# Reshaping a minibinder against a Thoeris anti-defense 2-like protein

## The starting design

The starting design was a helical minibinder of 91 residues, set against a Thoeris anti-defense 2-like domain-containing protein.

Starting binder: SARAAALAEELRELLRELAGHPEASRVADGFRDRMLASFKKKMGLEGVSILSVSAWKEFYDFISEYQNAHEEELARVVKRLREILARKRAQ

Target, possibly one domain of the full protein: MKFNMALTHLESGYIISRKGWNASGQFCWYVPAGSYPARMEAIKGYYEDDLVPYAPYIAFKNAQGIVVPWVPSTGDLFADDWVVHD

This is the structural model for those sequences.
Amino acid sequence: MKFNMALTHLESGYIISRKGWNASGQFCWYVPAGSYPARMEAIKGYYEDDLVPYAPYIAFKNAQGIVVPWVPSTGDLFADDWVVHD
Amino acid sequence: SARAAALAEELRELLRELAGHPEASRVADGFRDRMLASFKKKMGLEGVSILSVSAWKEFYDFISEYQNAHEEELARVVKRLREILARKRAQ
Repeated sequence: MKFNMALTHLESGYIISRKGWNASGQFCWYVPAGSYPARMEAIKGYYEDDLVPYAPYIAFKNAQGIVVPWVPSTGDLFADDWVVHD
Repeated sequence: SARAAALAEELRELLRELAGHPEASRVADGFRDRMLASFKKKMGLEGVSILSVSAWKEFYDFISEYQNAHEEELARVVKRLREILARKRAQ
């Protein structure tokens, strides 16, 4: 499927990937907004109760198995090999 | 326009043929960044690095609007990618 339809499923809570990613174990999912305890001393005292508010973002499991915030490449935007996982 | 639609389709084909090509990736990402900057200005999202899913969906729909309004820029990008592909094929 194209990227816009993949994003519709992502927004509904499904995992998405490209067919070209399957060999590397990479995929994306939606992380909703949330507030979490400060983990770094440098930020303590800036937010009430040391709860840091985070905006929603797209998470990406990279080829090393590490999760990072995801920004689509141009290839990702124009790809038609998107798949939805349940 | 019909010309912009044909160029947009050729762009998709060129990106498939040039997947992983470093110079082609730089050209394509430059074009994406200009379209994204225009979208962010229109939506009041300047300085926002991480877009929401709904903002990415709106951006995806905006791409055709941008390309229709900037047909000559689209044509220059496609021309550059054609040149890169021709050079790759000659090797």

Binder helix 1 lay against target Phe78, while helix 2 hydrogen-bonded to target Pro72 and Thr74. Helix 3 covered a largely nonpolar surface that included target Phe3, Leu7, Tyr30, Ile58 and Leu77.

All structures and outcomes here came from computational prediction, and none from an experiment. Each candidate was built from and compared with the incumbent, the best design so far. Residues belong to the binder unless marked as the target's.

## Candidate 1: p.Tyr60Arg

Tyr60, in helix 3, rested against target Phe3 and Asn4. Arginine here was predicted to strengthen binding, and the candidate became the incumbent. Arg60 kept those contacts, reached target Leu77 and Phe78, and hydrogen-bonded to that leucine's backbone. Its long stem and hydrogen-donating tip probably let it combine packing with a bond to a carbonyl.

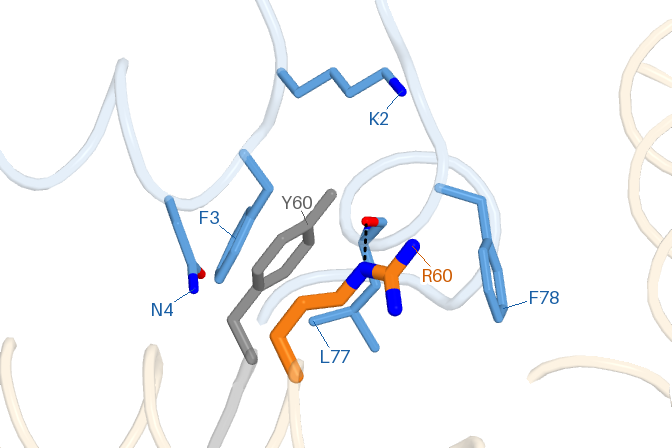
The p.Tyr60Arg change, with the old side chain gray, the new one orange, and target Lys2, Phe3, Asn4, Leu77 and Phe78 blue. Here and below, any dashes link polar atoms that lie close in one sampled model; the discussion ignores those that don't recur across predictions.

## Candidate 2: p.Leu15Arg, p.Ile50Val, p.Asp61Lys

Leu15 in helix 1 grazed target Thr74 and Phe78, loop residue Ile50 met target Tyr57 and Pro69, and Asp61 in helix 3 hydrogen-bonded to target Asn4. Together the changes were predicted to weaken binding greatly, and the incumbent stood. The binder could not be placed reliably, so the added positive charge and the shorter loop side chain both remained suspects.

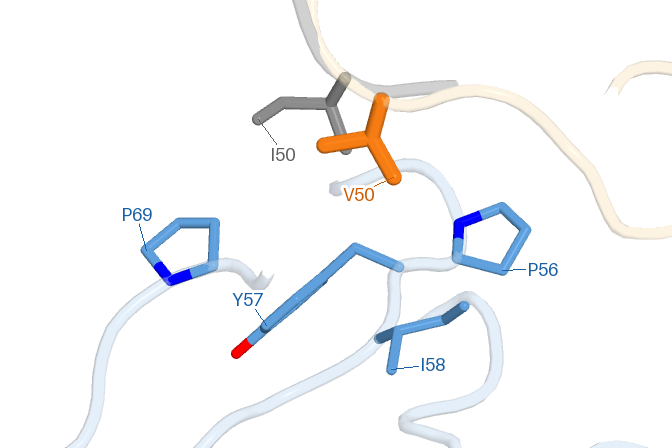
The p.Ile50Val change, overlaid on the earlier design's pose, with target Pro56, Tyr57, Ile58 and Pro69.

## Candidate 3: p.Arg12Leu, p.Arg32Leu, p.Lys57Val

Arg12 in helix 1 leaned on target Phe78, Arg32 in helix 2 bonded to the backbone of target Pro72, and Lys57 in helix 3 bonded to target Asn4 and Thr8. Predicted binding weakened sharply, and the changes were dropped. No dependable arrangement emerged, perhaps because nonpolar side chains could not supply the hydrogen bonds.

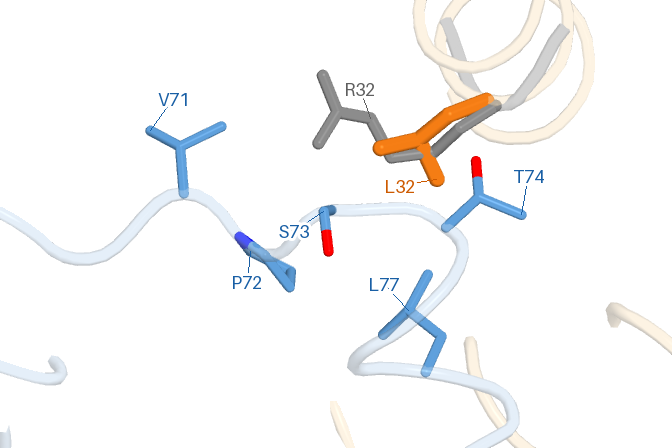
The p.Arg32Leu change beside target Pro72, Thr74 and Leu77.

## Candidate 4: p.Val53Leu, p.Arg60Tyr, p.Asn68Asp

Along helix 3, Val53 nestled among target Leu7, Glu11, Tyr30 and Ile58, Arg60 bonded to target Leu77, and Asn68 had no regular partner. This set was predicted to weaken binding and was discarded. Leu53 exchanged target Leu7 and Ile58 for target Leu10, and Tyr60 lacked the backbone bond. Either could have contributed.

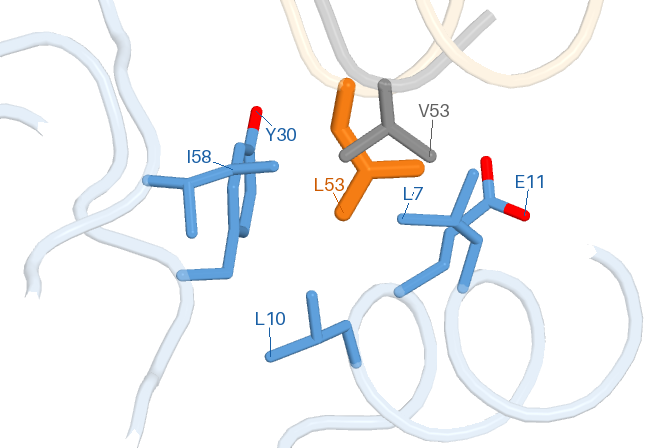
The p.Val53Leu change among target Leu7, Leu10, Glu11, Tyr30 and Ile58.

## Candidate 5: p.Arg12Lys

Arg12 lay against target Phe78. Substituting lysine was predicted to strengthen binding, so Lys12 joined Arg60 in the incumbent. The slimmer side chain kept both the positive charge and the same partner, and the contacts did not explain the gain.

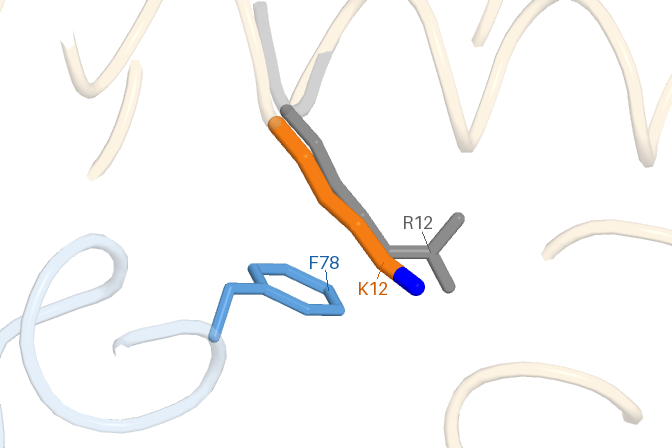
The p.Arg12Lys change next to target Phe78.

## Candidate 6: p.Arg60Tyr

Arg60 spanned target Phe3, Asn4, Leu77 and Phe78. A return to tyrosine was predicted to weaken binding, and arginine stayed. Tyr60 reached only target Phe3 and Asn4, and nearby Trp56 lost target Phe3. Lys57 gained a salt bridge to target Glu11 but left target Asn4. Arginine thus appeared to help seat its helix 3 neighbors as well as make its own backbone bond.

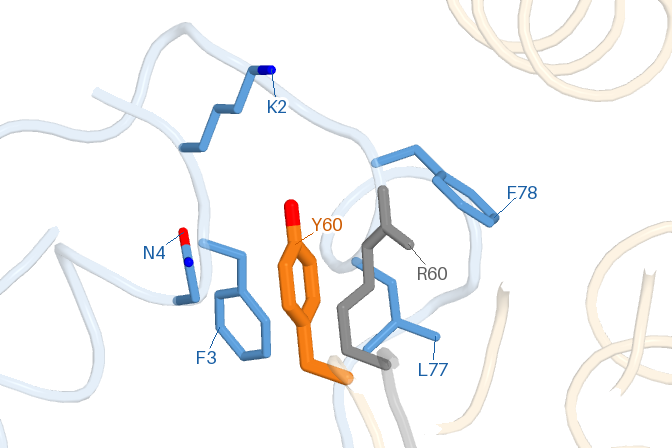
The p.Arg60Tyr change with target Phe3, Asn4, Leu77 and Phe78.

## Candidate 7: p.Lys12Arg, p.Ile50Gln, p.Val53Leu

Lys12 touched target Phe78, Ile50 lay on target Tyr57 and Pro69, and Val53 occupied the patch around target Tyr30. Modelled binding weakened, leaving the incumbent in place. Arg12 kept its partner, polar Gln50 only brushed the isoleucine's, and Leu53 added target Leu10. Undoing the favorable change at position 12 probably contributed, though the effects could not be separated.

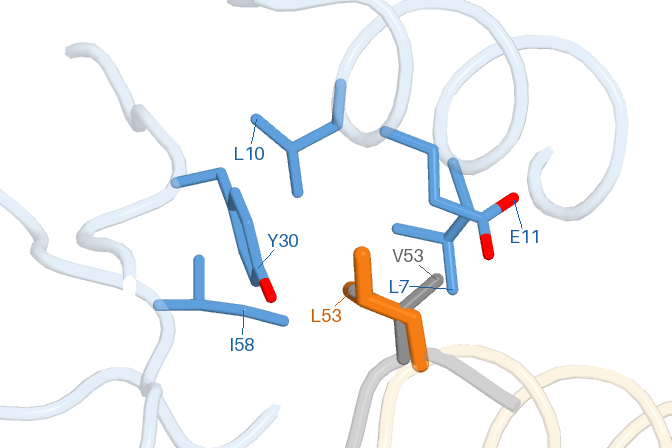
The p.Val53Leu change facing target Leu7, Leu10, Glu11, Tyr30 and Ile58.

## Candidate 8: p.Leu11Val, p.Arg60Ala, p.Asp61Glu

Leu11 in helix 1 skimmed target Phe78, while Arg60 and Asp61 hydrogen-bonded to target Leu77 and Asn4, respectively. The combination was predicted to weaken binding severely and was rejected. Val11 settled against target Phe78, but Ala60 retained only target Phe3, and Glu61 lost the aspartate's bond. Removing arginine's reach was a plausible cause, though not isolated here.

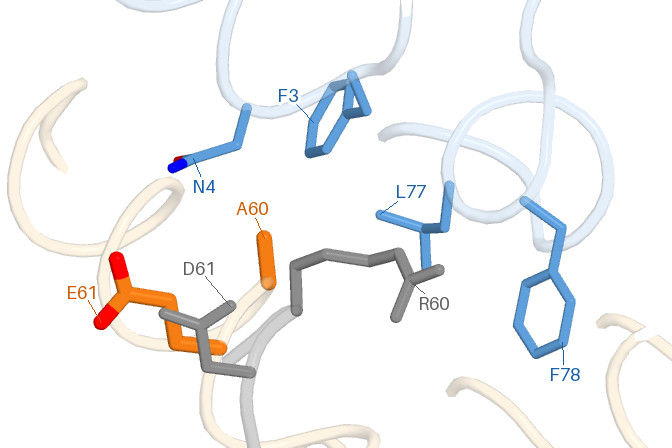
The p.Arg60Ala and p.Asp61Glu changes with target Phe3, Asn4, Leu77 and Phe78.

## Candidate 9: p.Val53Met

Val53 sat among target Leu7, Glu11, Tyr30 and Ile58. With methionine, predicted binding was far weaker, so valine remained. Met53 kept every partner and added target Leu10 and a backbone-to-backbone hydrogen bond with target Pro56. Those contacts did not account for the loss, although a longer, more flexible chain may fit less comfortably than compact valine.

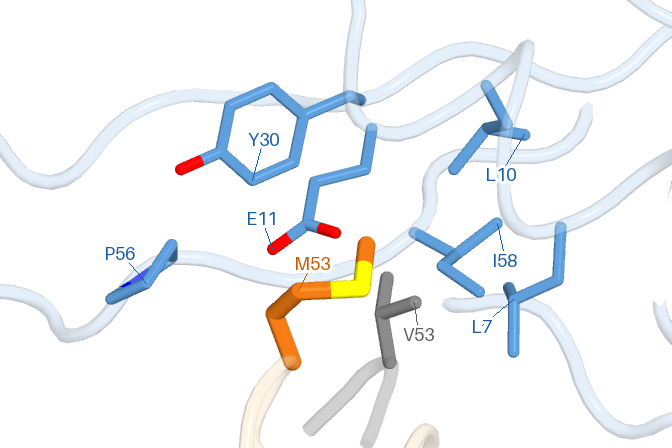
The p.Val53Met change among target Leu7, Leu10, Glu11, Tyr30, Pro56 and Ile58.

## Candidate 10: p.Arg32Trp

Arg32 bonded to the backbone of target Pro72 and lay along target Leu77. Tryptophan was predicted to weaken binding drastically and was not kept. The binder's placement became uncertain. A broad, rigid ring probably could not follow arginine's path to the backbone.

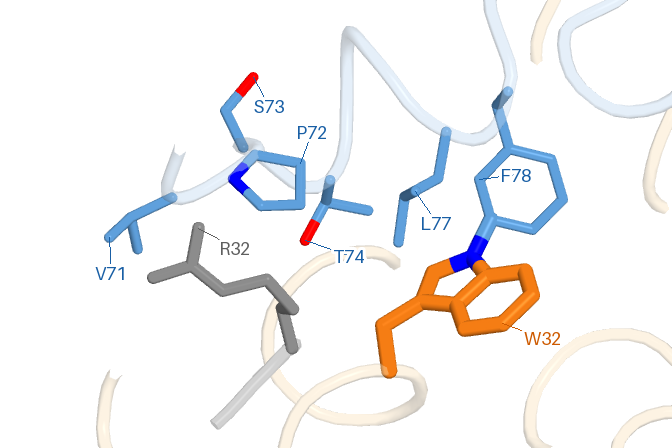
The p.Arg32Trp change near target Pro72, Thr74, Leu77 and Phe78.

## Candidate 11: p.Ile63Glu

Ile63, in helix 3, pressed against target Phe78. The prediction for glutamate was much weaker binding, and the incumbent held. No trustworthy complex was obtained. Burying a carboxylate against a phenyl ring is costly because the charge loses its water without gaining a strong partner, which may explain the result.

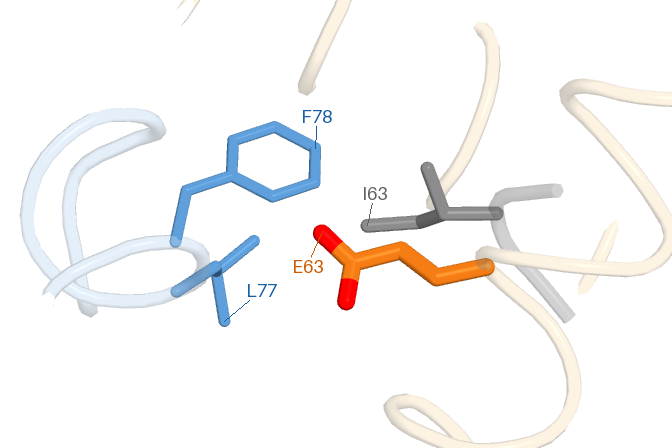
The p.Ile63Glu change beside target Leu77 and Phe78.

## Candidate 12: p.Arg32Leu

Arg32 linked helix 2 to target Pro72 and Leu77. Leucine alone was predicted to weaken binding, so arginine was retained. Leu32 made contact with target Thr74 and Leu77 but lacked the backbone bond, and Asp29 lost its bond to the backbone of target Thr74. Leucine seemingly fitted better than tryptophan had, while still missing arginine's polar anchor.

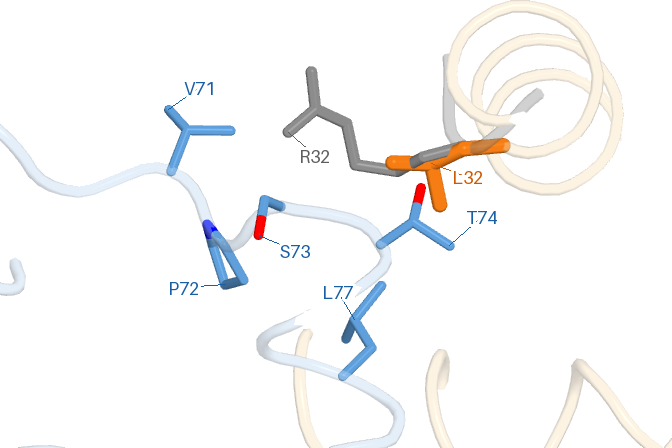
The p.Arg32Leu change with target Pro72, Ser73, Thr74 and Leu77.

## Candidate 13: p.Lys57Leu

Lys57 lay across target Asn4 and Leu7 and hydrogen-bonded to target Asn4 and Thr8. Computed binding weakened with leucine, which was set aside. Leu57 preserved the packing but neither bond, and Trp56, Phe59 and Arg60 also lost contacts. The site probably needed a polar tip as well as a hydrocarbon stem.

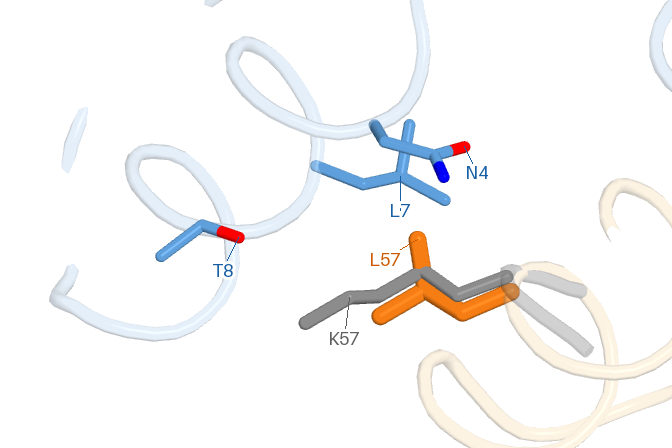
The p.Lys57Leu change against target Asn4, Leu7 and Thr8.

## Candidate 14: p.Phe31Leu, p.Asn68Ser, p.Leu74Phe

Phe31 in helix 2, Asn68 in helix 3 and Leu74 in helix 4 all lacked lasting contact with the target. The trio was predicted to strengthen binding, and all three entered the incumbent. Only Phe74 reached the target, just grazing its Phe78. Elsewhere, Lys12 gained a salt bridge to target Asp80, and Leu15 met target Gly75. Repacking within the binder may have adjusted helix 1, but no single change could be credited.

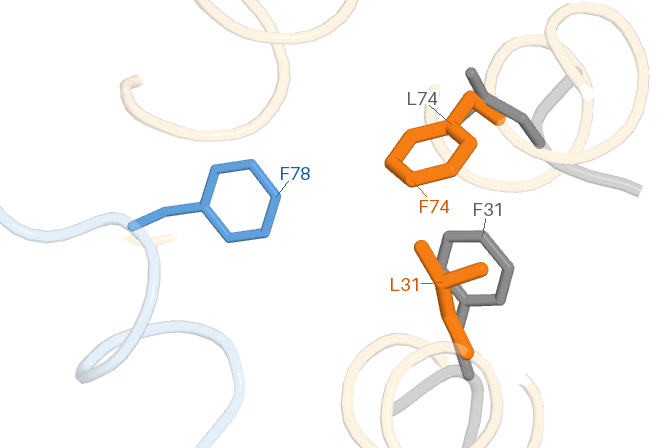
The p.Leu74Phe and p.Phe31Leu changes with target Phe78.

## Candidate 15: p.Lys12Gln, p.Lys57Arg, p.Arg60Gln

Lys12 paired with target Asp80, Lys57 bonded to target Asn4 and Thr8, and Arg60 to target Leu77. These changes were predicted to weaken binding greatly and went no further. Gln12 replaced its salt bridge with hydrogen bonds, Arg57 turned to target Glu11 and the backbone of target Leu7, and Gln60 touched only target Phe3. The new polar contacts apparently did not make up for those lost.

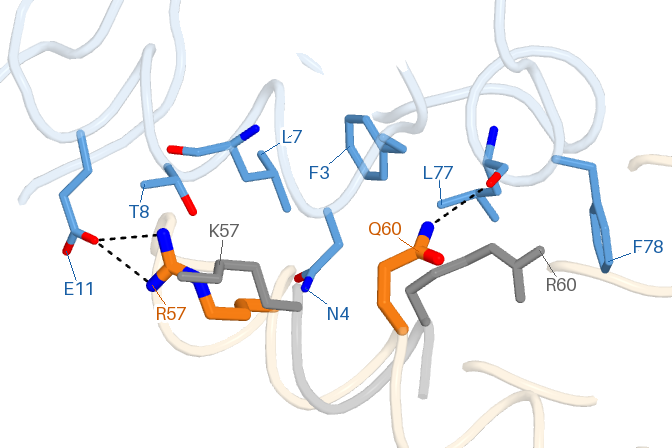
The p.Lys57Arg and p.Arg60Gln changes with target Phe3, Asn4, Leu7, Thr8, Glu11 and Leu77.

## Candidate 16: p.Val53His

Val53 still met target Leu7, Glu11, Tyr30 and Ile58. Weaker binding was predicted for histidine, and the incumbent continued. His53 hydrogen-bonded to target Glu11 but lost target Leu7, suggesting that this mostly nonpolar patch suited a small hydrocarbon better than a polar ring.

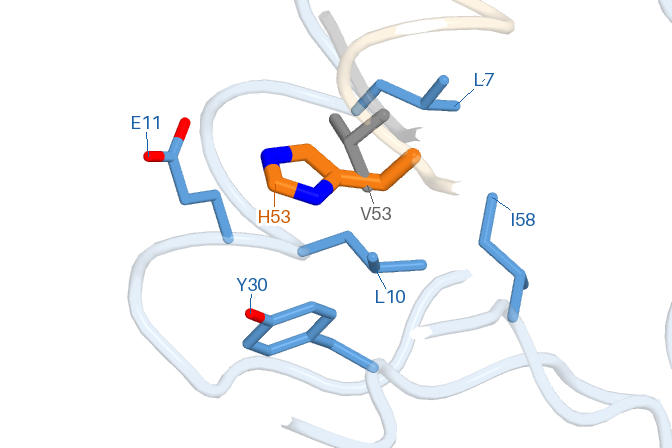
The p.Val53His change among target Leu7, Leu10, Glu11, Tyr30 and Ile58.

## Candidate 17: p.Ala28Asn, p.Arg60Trp, p.Ile63Trp

Ala28 in helix 2 sat against target Thr74, Arg60 bonded to target Leu77, and Ile63 touched target Phe78. Predicted binding fell steeply, and none of the changes was adopted. Trp60 kept the backbone bond and Trp63 kept its partner. However, Asn28 no longer packed against target Thr74, Asp29 lost its bonds to that residue, and Arg32 left target Leu77. The combined bulk may have unseated helix 2.

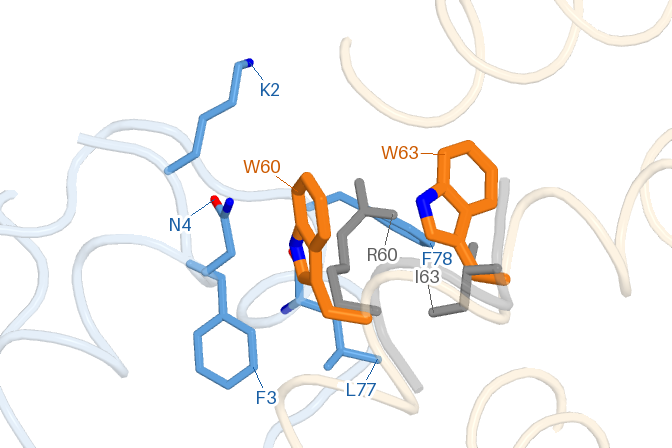
The p.Arg60Trp and p.Ile63Trp changes beside target Lys2, Phe3, Asn4, Leu77 and Phe78.

## Candidate 18: p.Val53Leu, p.Arg60Tyr, p.Glu72Asp

Val53 filled the patch by target Leu7, Arg60 held the backbone of target Leu77, and Glu72 in helix 4 had no consistent partner. This candidate was predicted to weaken binding and did not displace the incumbent. Leu53 traded target Leu7 for target Leu10, and Tyr60 lost the backbone bond. Tyrosine had already been unfavorable alone, so it probably contributed again.

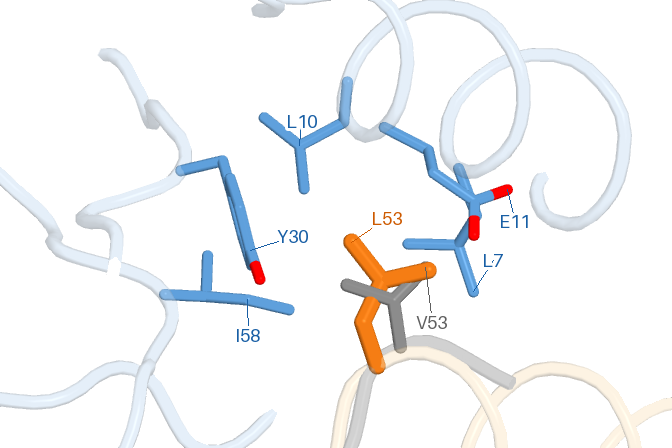
The p.Val53Leu change with target Leu7, Leu10, Glu11, Tyr30 and Ile58.

## Candidate 19: p.Arg60Gln

Arg60 contacted target Phe3, Asn4 and Leu77. Glutamine by itself was predicted to weaken binding sharply, and arginine stayed. Gln60 missed target Leu77, while Trp56 left target Phe3 and Lys57 swapped target Asn4 for target Glu11. Glutamine can donate hydrogen bonds, but it probably lacked the reach or charge needed here.

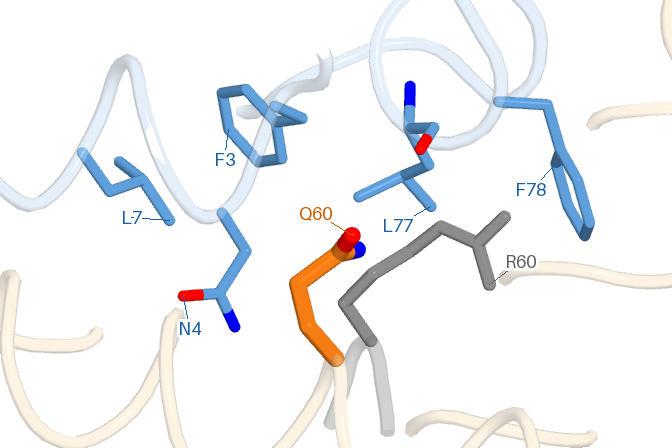
The p.Arg60Gln change near target Phe3, Asn4, Leu7, Leu77 and Phe78.

## The final design

Candidate 14 was the best overall, carrying p.Arg12Lys, p.Phe31Leu, p.Tyr60Arg, p.Asn68Ser and p.Leu74Phe. Its interface was modelled with confidence, and its predicted binding was far stronger than that of the starting design.

Final binder: SARAAALAEELKELLRELAGHPEASRVADGLRDRMLASFKKKMGLEGVSILSVSAWKEFRDFISEYQSAHEEEFARVVKRLREILARKRAQ

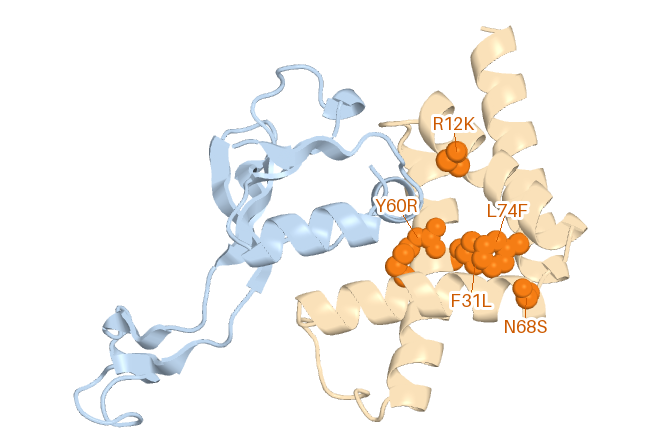
The final complex, with the target pale blue, the binder pale orange, and side chains that differ from the start as orange spheres.

## What this target wants from a binder

The predictions favored long hydrogen-bond donors that reached the target's backbone, namely Arg60 at target Leu77 and Arg32 at target Pro72. They also favored Lys57 beside target Asn4 and Thr8, and lysine over arginine at position 12, near target Phe78 and Asp80.

Among nonpolar contacts, they preferred compact Val53 against target Leu7, Tyr30 and Ile58, and Ile63 against target Phe78. Leu31, Ser68 and Phe74 were supported only as a group. Asp29, Trp56, Phe59 and Asp61 also lined the interface but were never changed alone.

The predictions argued against larger side chains at position 53, negative charge at 63, leucine or tryptophan at 32, leucine at 57, and tyrosine or glutamine at 60. Extra contacts did not reliably help, and side chains that fitted their sites and preserved the surrounding hydrogen bonds generally fared best.